Designing a minibinder against a phage baseplate plug protein

How do you cover a surface where greasy side chains, charges and polar backbone groups lie side by side? Burying the greasy parts is favorable, but each polar group that loses its water needs something in return. That is the problem posed by a patch of strands and loops on our target, a phage baseplate plug family protein from Eubacteriales.

The target sequence, possibly one domain of the protein, is: MDYFKIILPTGQNDYLCRTMLDGELCVLHLSYNSTGDFWTIGFCNDEGEPIVDGIRLVPNFPLNVWYTSYSVPQGALVVLSTEERITRYSFDDGSASLCYIPTGELLE

Our 78-residue starting binder is: NSKEKYKIYNISQFENGVIQLLIQYKGKLEPIPISYKPGEKLDKEEILKQFEEKIKFVDDEEFRKKIKKFFEEFLKKL

Structure prediction before any mutation:
């Protein structure tokens, strides 16, 4: 199964990034919630306003179940990890990786 | 397909100062990070120069041209 990896810069708790998913420029928002000790991801429009946000990251679970009803790329965002939790530092130390499985790969 | 020797996957611009290109080169995923100064007007000429230096390892001329075109199109959308 083809996928690609979105490599996050180290040392940050809140990421707003512009990336191409399925040939479309989109804005992703990743944020660490210190109160709950978890990360979230969402999609924003070109102005940075949320379309759908607050999707909790958990290991090895295809997140597209949470955004199928929104006008965003329909491929599967997934956090690949061998650990049972995604901690504040998991993207920094490489134990977790944010990946995207293109829509074309999911239709197989 | 995932078995191609050379493939362009994605470019992401992070507001903290990193543009990340992800390619497949000789069957392996290769992340190519480009630094820029966040919170300032993008110096697209300098970003492109850094990018060209970092893709010199790609020995296939046609693939290198495709990467450059893809990167330049991405910069225009920023």
């Amino acid at each position: 199964m083809d996928y690609f990896k979105i490599i996050l810069p180290t040392g940050q708790n809140d990421y707003l990034c512009r990336t191409m998913l399925d040939g479309e420029l989109c804005v992703l928002h990743l944020s660490y919630n210190s109160t709950g000790d978890f990360w979230t991801i969402g999609f924003c429009n070109d102005e940075g306003e949320p379309i759908v946000d607050g999707i909790r990251l958990v290991p090895n679970f295809p997140l597209n179940v949470w955004y199928t009803s929104y006008s965003v790329p329909q491929g599967a965002l997934v956090v690949l990890s061998t650990e049972e939790r995604i901690t504040r530092y998991s993207f920094d130390d490489g134990s977790a990786s944010l990946c995207y499985i293109p829509t074309g790969e999911l239709l197989e | 397909n995932s078995k191609e020797k050379y493939k362009i996957y994605n470019i992401s611009q992070f507001e903290n100062g990193v543009i990340q290109l992800l390619i497949q080169y000789k069957g392996k995923l290769e992340p190519i990070p480009i630094s820029y100064k966040p919170g300032e007007k993008l110096d697209k000429e300098e970003i492109l120069k850094q990018f060209e230096e970092k893709i010199k390892f790609v020995d296939d001329e046609e693939f290198r041209k495709k990467i450059k075109k893809f990167f330049e199109e991405f910069l225009k959308k920023l």

Every structure and binding effect here is computed, not measured. Each step mutates the parent sequence, meaning the best design so far. At the outset, the binder has no reliable placement on the target.

We begin in the binder's first strand with Q13, whose contacts are unknown. Is the Q13L variant predicted to bind more tightly than the parent sequence? No, predicted binding is weaker, and Q13 stays. The variant cannot be placed reliably either, so no contact explains the loss.

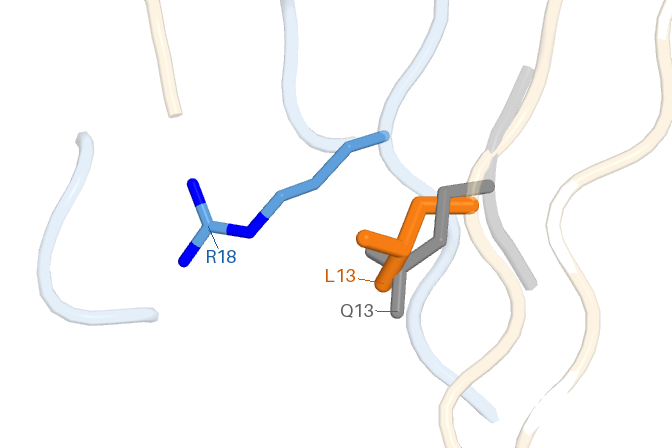
Q13L is shown near target R18, with the old side chain gray, the new one orange and the target residue blue. In every panel, a dashed line is a polar contact in that particular model; the text follows the consensus of the predictions, so the two can differ.

Binder Q20, in the second strand, also has no known partner. Would Q20L likely compromise the binder's hold? Yes, the predicted hold loosens, and we keep Q20. Leucine removes an amide that can form hydrogen bonds, but with the pose still uncertain we cannot say whether that matters.

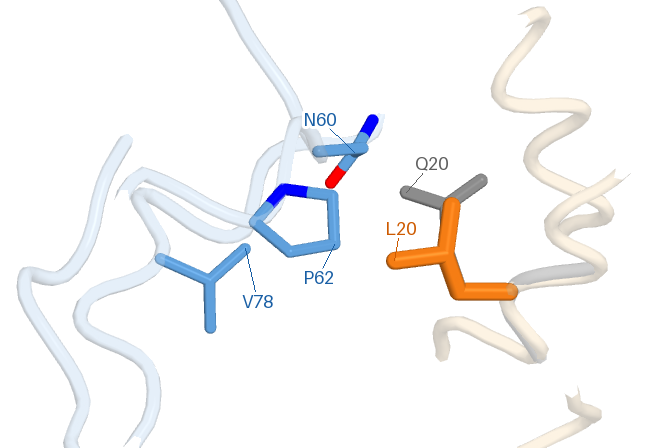
Q20L is shown with target N60, P62 and V78, the old binder laid onto the new pose.

K7D/K77Y reverses a charge in the binder's first strand and puts a ring in its second helix, replacing lysines with unknown contacts. Would this variant be expected to bind less well than the parent sequence? Yes, it is predicted to bind less well, and we drop it. No dependable pose emerges, and neither mutation can be blamed separately.

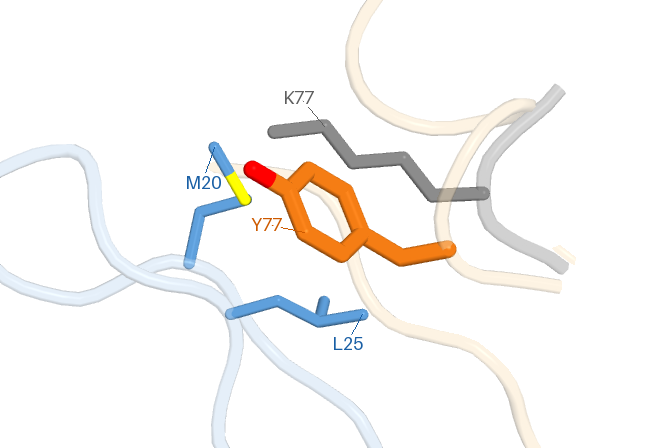
K77Y is shown with target M20 and L25.

Q13R puts a positive charge in place of binder Q13, still without an assigned partner. Before we order it, does it hurt predicted binding? Yes, modelled binding suffers, so the parent sequence stands. The placement remains unresolved, and so does the reason.

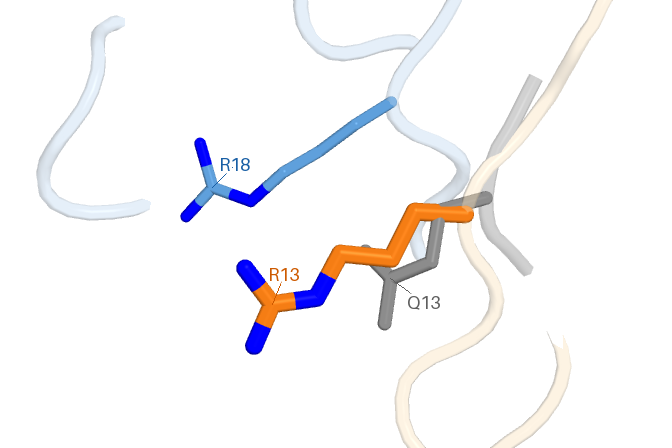
Q13R is shown with target R18.

Binder F70 lies in the second helix, with no contacts we can assign. Is F70K predicted to gain affinity? Yes, computed affinity improves, and this becomes the parent sequence. The binder now takes a definite pose, yet K70 makes no consistent contact with the target. The effect may be indirect, perhaps through how the helix sits, but the contacts do not explain it.

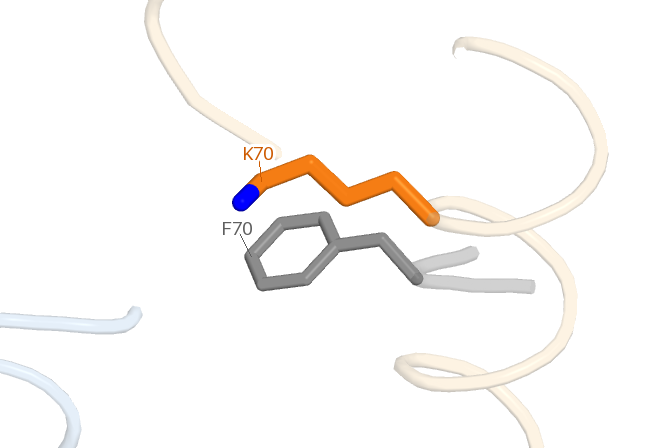
F70K is shown with no target residue near enough to draw.

N1L/K7E changes the binder's first residue, which has no lasting target contact, and K7, which forms a salt bridge with target D2. Does the pair compromise predicted recognition? Yes, severely, and we discard it. The binder loses its defined pose. Glutamate facing aspartate suggests charge repulsion, which would also fit the loss with K7D, although neither charge reversal comes alone.

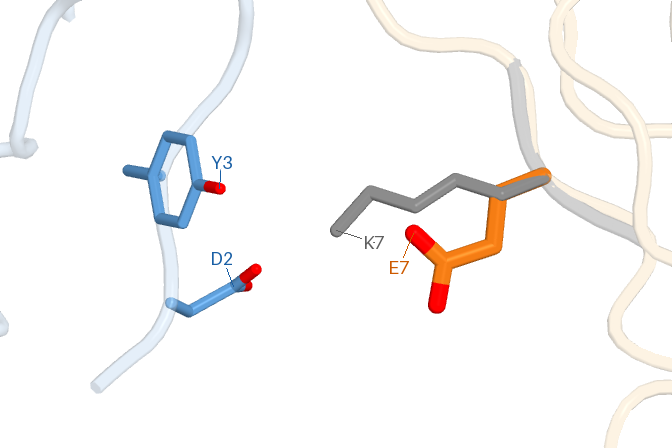
K7E is shown with target D2 and Y3, the variant laid onto the earlier design's pose.

S2N/E15F alters two binder loop residues. S2 has no regular partner, while E15 pairs its backbone with target L16, rests against that residue and forms a salt bridge with target R18. Does the variant bind more tightly in the model? Yes, predicted binding tightens, and both mutations are carried forward.

Binder F15 keeps the backbone pairing and lies across target L16, C17, R18 and V27, while N2 finds no steady partner. Hydrogen bonds also appear from binder Q13 to target R18 and from binder N16 to target Q12. The ring's wider nonpolar coverage plausibly repays the lost salt bridge, though this step does not isolate E15F.

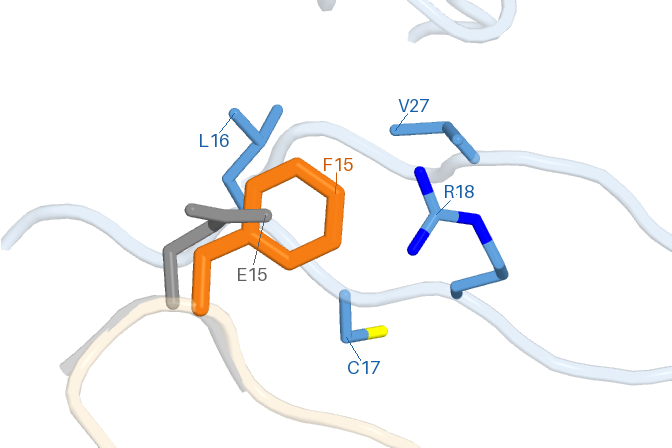
E15F is shown with target L16, C17, R18 and V27.

In this parent sequence, binder Q20 hydrogen-bonds to the backbone of target I7. Would Q20L likely compromise the hold in this setting? Yes, the predicted hold is far weaker, and Q20 stays. The variant has no trustworthy pose. Leucine offers no polar group to the target's backbone, so a flexible side chain with a polar tip may suit this spot better.

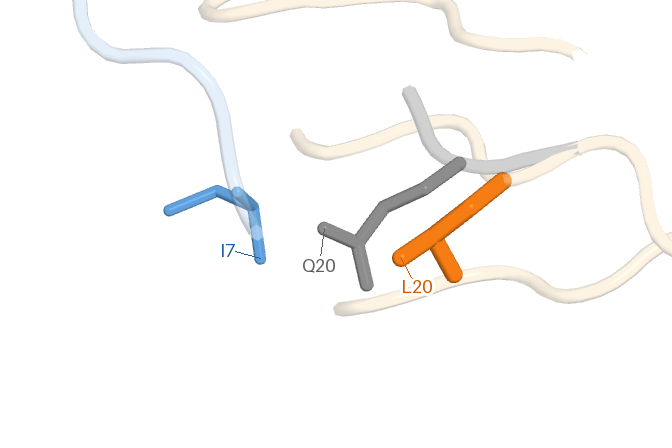
Q20L is shown with target I7.

Binder Y9, in the first strand, lies against target Y3, F4 and K5. Would the Y9Q variant be expected to bind less well? No, it is predicted to bind far better, and it becomes the parent sequence.

Q9 still touches target F4 and adds a hydrogen bond to the backbone of target K5. Binder N10 gives up its own bond to that backbone, instead touching target F4 and bonding to target T19. Binder Q20 trades its hydrogen bond with target I7 for packing against it. The likely lesson is that a slender amide satisfies the target's backbone where the bulky ring does not, and lets its neighbors resettle.

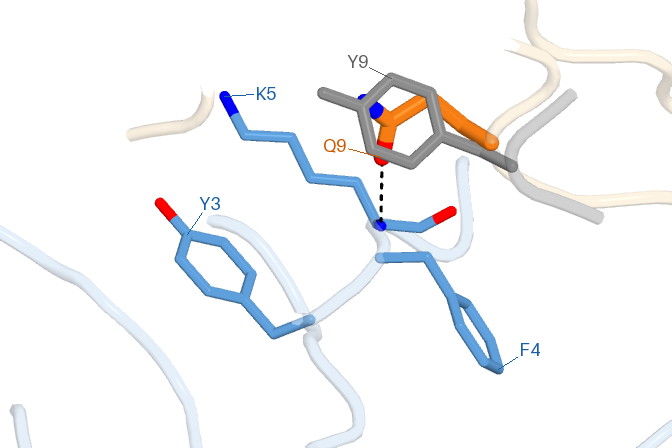
Y9Q is shown with target Y3, F4 and K5.

Q9I replaces that glutamine, with its contacts to target F4 and the K5 backbone, by a branched hydrocarbon. Before it goes on the order sheet, does it hurt predicted binding? Yes, computed binding suffers, and we keep Q9. Isoleucine touches F4 but cannot make the hydrogen bond. Binder K7 loses target D2 and Y3, and binder N10 leaves target I6. The earlier bonds from binder N10 and Q20 to the target's backbone return, apparently without making up the difference.

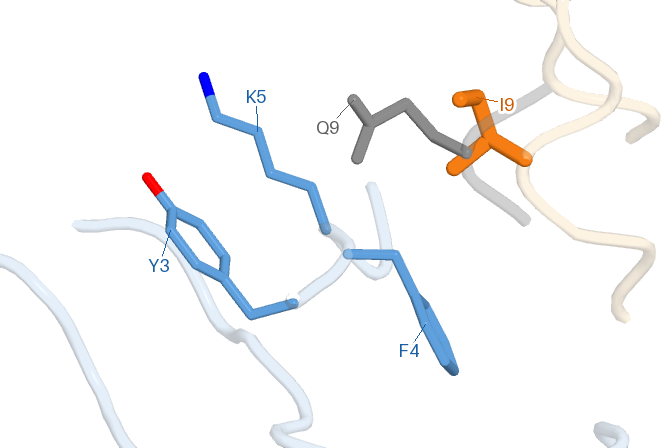
Q9I is shown with target Y3, F4 and K5.

Binder Q13 bonds to target R18 through both backbone and side chain, and binder Q20 rests on target I7 and P9. Is Q13L/Q20F a predicted gain in affinity? No, computed affinity falls sharply, and the pair is dropped. The binder can no longer be placed with confidence. Losing the amides is a plausible cause, consistent with the earlier single mutations at these positions, but we cannot divide the blame.

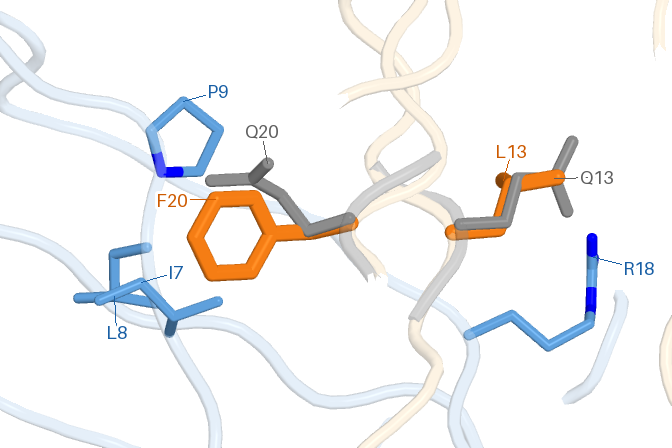
Q13L/Q20F is shown with target I7, L8, P9 and R18, the variant laid onto the earlier design's pose.

F15Y adds a hydroxyl to the binder ring that covers target L16, C17, R18 and V27. Does it compromise modelled recognition? No, predicted recognition is about the same, and the parent sequence keeps F15. Tyrosine preserves the backbone pairing and most of the packing, losing V27 while hydrogen-bonding to R18. Binder F74 also reaches target M20. These gains and losses seem to cancel.

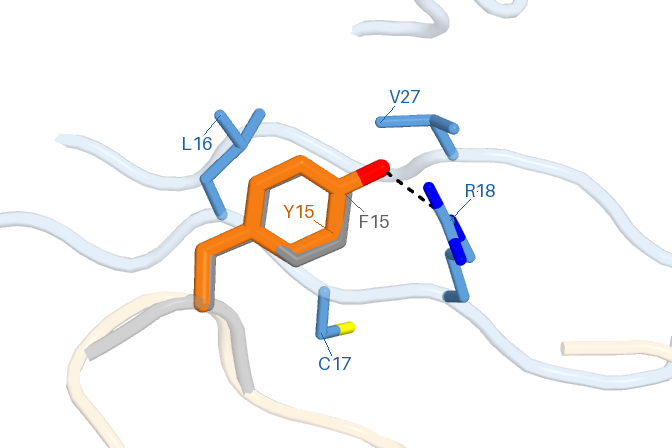
F15Y is shown with target L16, C17, R18 and V27.

Q20Y puts a ring where binder Q20 meets target I7 and P9. Is this variant predicted to bind more tightly than the parent sequence? No, modelled binding is weaker, so Q20 remains.

Y20 touches I7 but loses P9, and the first strand's contacts shift. Binder Q9 and N10 leave target F4 as binder K7 meets it, N10 bonds to the backbone of target I7, and binder F14 exchanges target Y15 for I7. A polar tip alone seems insufficient, and the ring's bulk may disturb the neighboring fit.

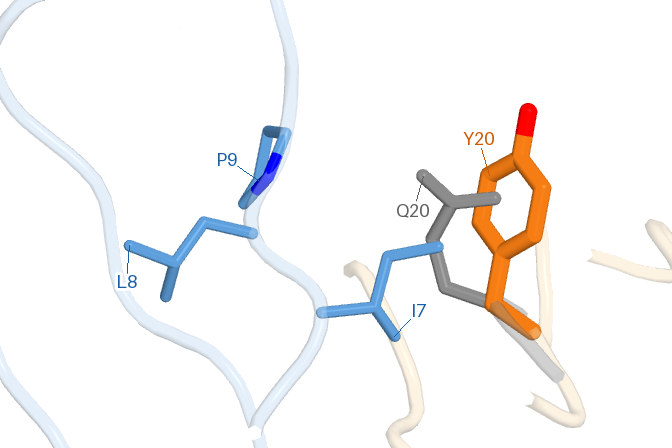
Q20Y is shown with target I7, L8 and P9.

On the second helix, binder K77 leans against target M20 and L25. Would K77Q likely compromise the hold? Unlikely; the predicted hold stays about the same, and without a gain we keep K77. Glutamine retains L25 but loses M20, and binder L78 leaves target R18. That suggests these lost contacts, and the lysine's charge, contribute little.

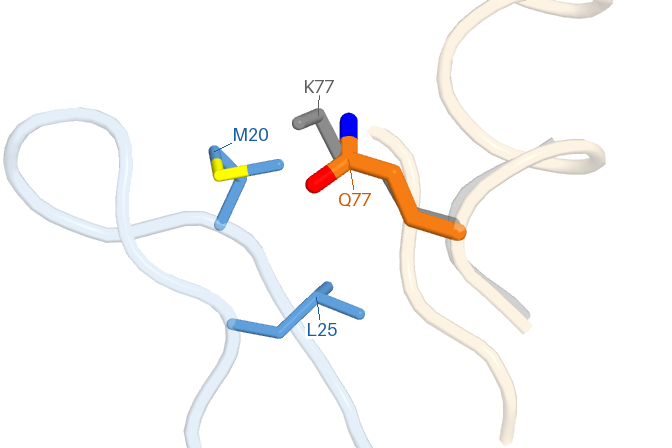
K77Q is shown with target M20 and L25.

Binder K7 pairs with the charge of target D2 and bonds to the backbone of target Y3, while binder loop residue N16 hydrogen-bonds to target Q12. Would K7N/N16F be expected to bind less well? Yes, far less well in the prediction, and it is set aside.

N7 has no stable target contact. F16 lies against target P9, Q12 and Y15 without the hydrogen bond, and binder Q20 loses P9. The added packing apparently cannot replace the polar links, though either mutation could account for most of the loss.

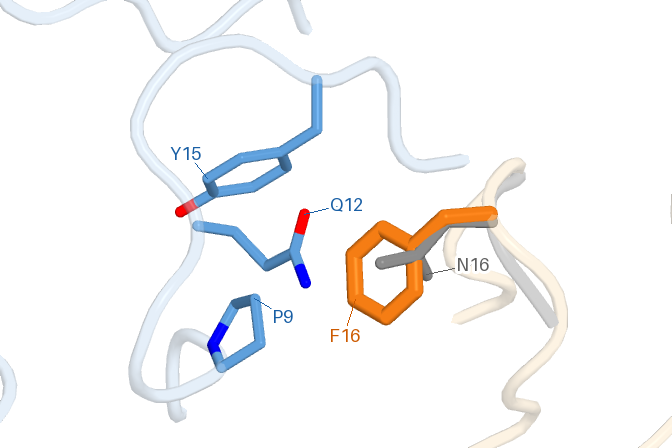
N16F is shown with target P9, Q12 and Y15.

Q9L puts leucine where binder Q9 touches target F4 and bonds to the K5 backbone. Before we order this one, does it hurt predicted binding? Yes, computed binding suffers greatly, and Q9 stays. Leucine only grazes F4. Binder K7 loses target D2 and Y3, and binder N10 loses target I6, although binder Q20 regains its bond to the target's backbone. Glutamine's hydrogen bond may help seat this whole stretch of strand.

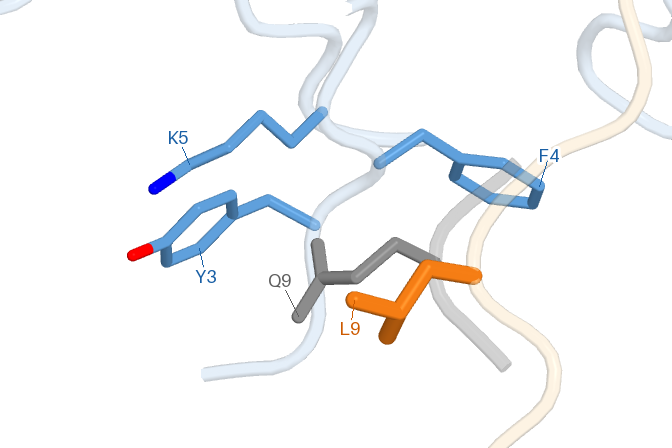
Q9L is shown with target Y3, F4 and K5.

N2G/Q9L replaces binder N2, which just brushes target Y3, along with Q9, the partner of target F4 and K5. Is the combination predicted to gain affinity? No, computed affinity drops steeply, and neither mutation is kept.

G2 makes no lasting contact, and L9 merely skims target Y3, F4 and K5. Binder K7 again loses its polar links, binder N10 shifts from target F4 to K5, and binder Q20 bonds to the backbone of target I7. Since Q9L alone causes a large loss, it is probably sufficient to explain this one.

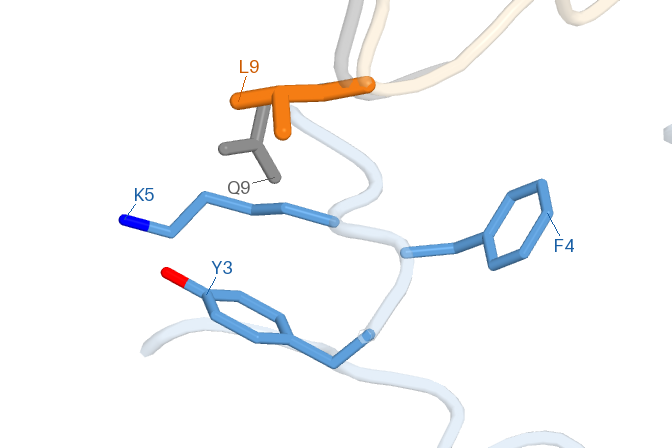
Q9L is shown with target Y3, F4 and K5.

Q9M offers an unbranched, flexible side chain in place of the binder glutamine that meets target F4 and the K5 backbone. Does it compromise predicted recognition? Yes, badly, and the parent sequence is unchanged.

Methionine touches F4 but lacks the hydrogen bond. Binder K7 loses its bond to target Y3, and binder N10 loses target I6 and T19, while N10 and Q20 recover their earlier bonds to the target's backbone. Similar shape is apparently no substitute for the amide. The contacts do not explain why isoleucine costs less than methionine.

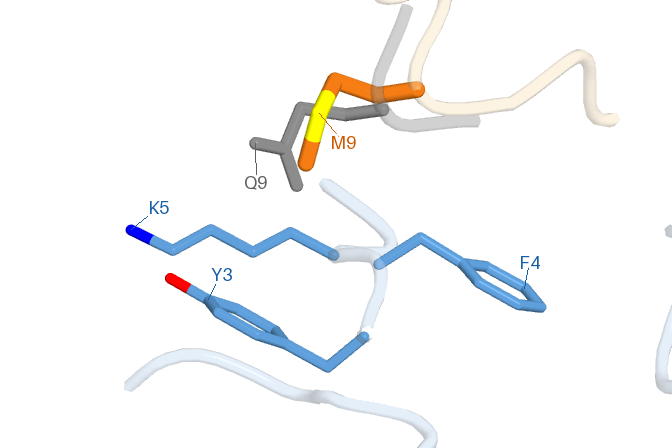
Q9M is shown with target Y3, F4 and K5.

The best design overall carries S2N/Y9Q/E15F/F70K. It has a confidently modelled interface and is predicted to bind far better than the start.

Its sequence is: NNKEKYKIQNISQFFNGVIQLLIQYKGKLEPIPISYKPGEKLDKEEILKQFEEKIKFVDDEEFRKKIKKKFEEFLKKL

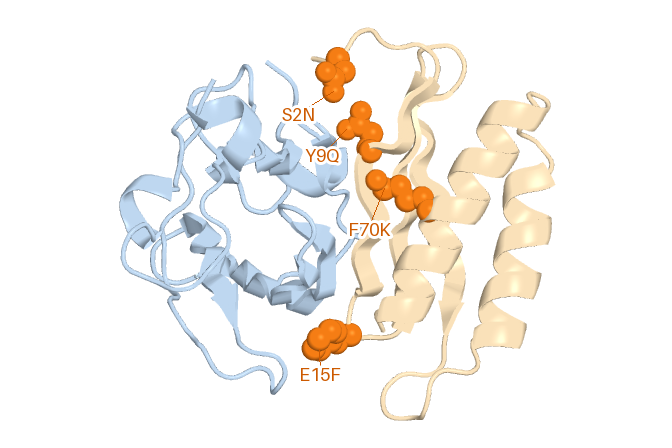
The whole final complex is shown with the target pale blue, the binder pale orange and the side chains that differ from the start as orange spheres.

So what does this target want? The predictions favor a binder whose first strand and following loop carry the interface, with the backbones of binder Q13 and F15 pairing with target R18 and L16. Along that strand they favor well-placed polar side chains: lysine at 7 for target D2, glutamine at 9 for the backbone of target K5, and glutamine at 13 for target R18. Binder N10, S12 and the I11 backbone bond to target T19, and binder N16 bonds to target Q12.

Rings are favored in particular places. At binder position 15, phenylalanine and tyrosine serve about equally over target L16, C17 and R18, while binder F14, never varied, covers target L8, P9, Y15 and C17. Binder position 20 does best with glutamine against target I7 and P9. In the second helix, position 77 accepts lysine or glutamine, and lysine is favored over phenylalanine at 70 without any steady target contact.

The predictions argue against hydrophobic or aromatic replacements for the glutamines at binder positions 9 and 20, and against leucine or arginine at 13. On the evidence of paired mutations only, they also discourage removing the positive charge at 7. They favor adding nonpolar surface where it covers a nonpolar patch and leaves the hydrogen bonds along the strand intact.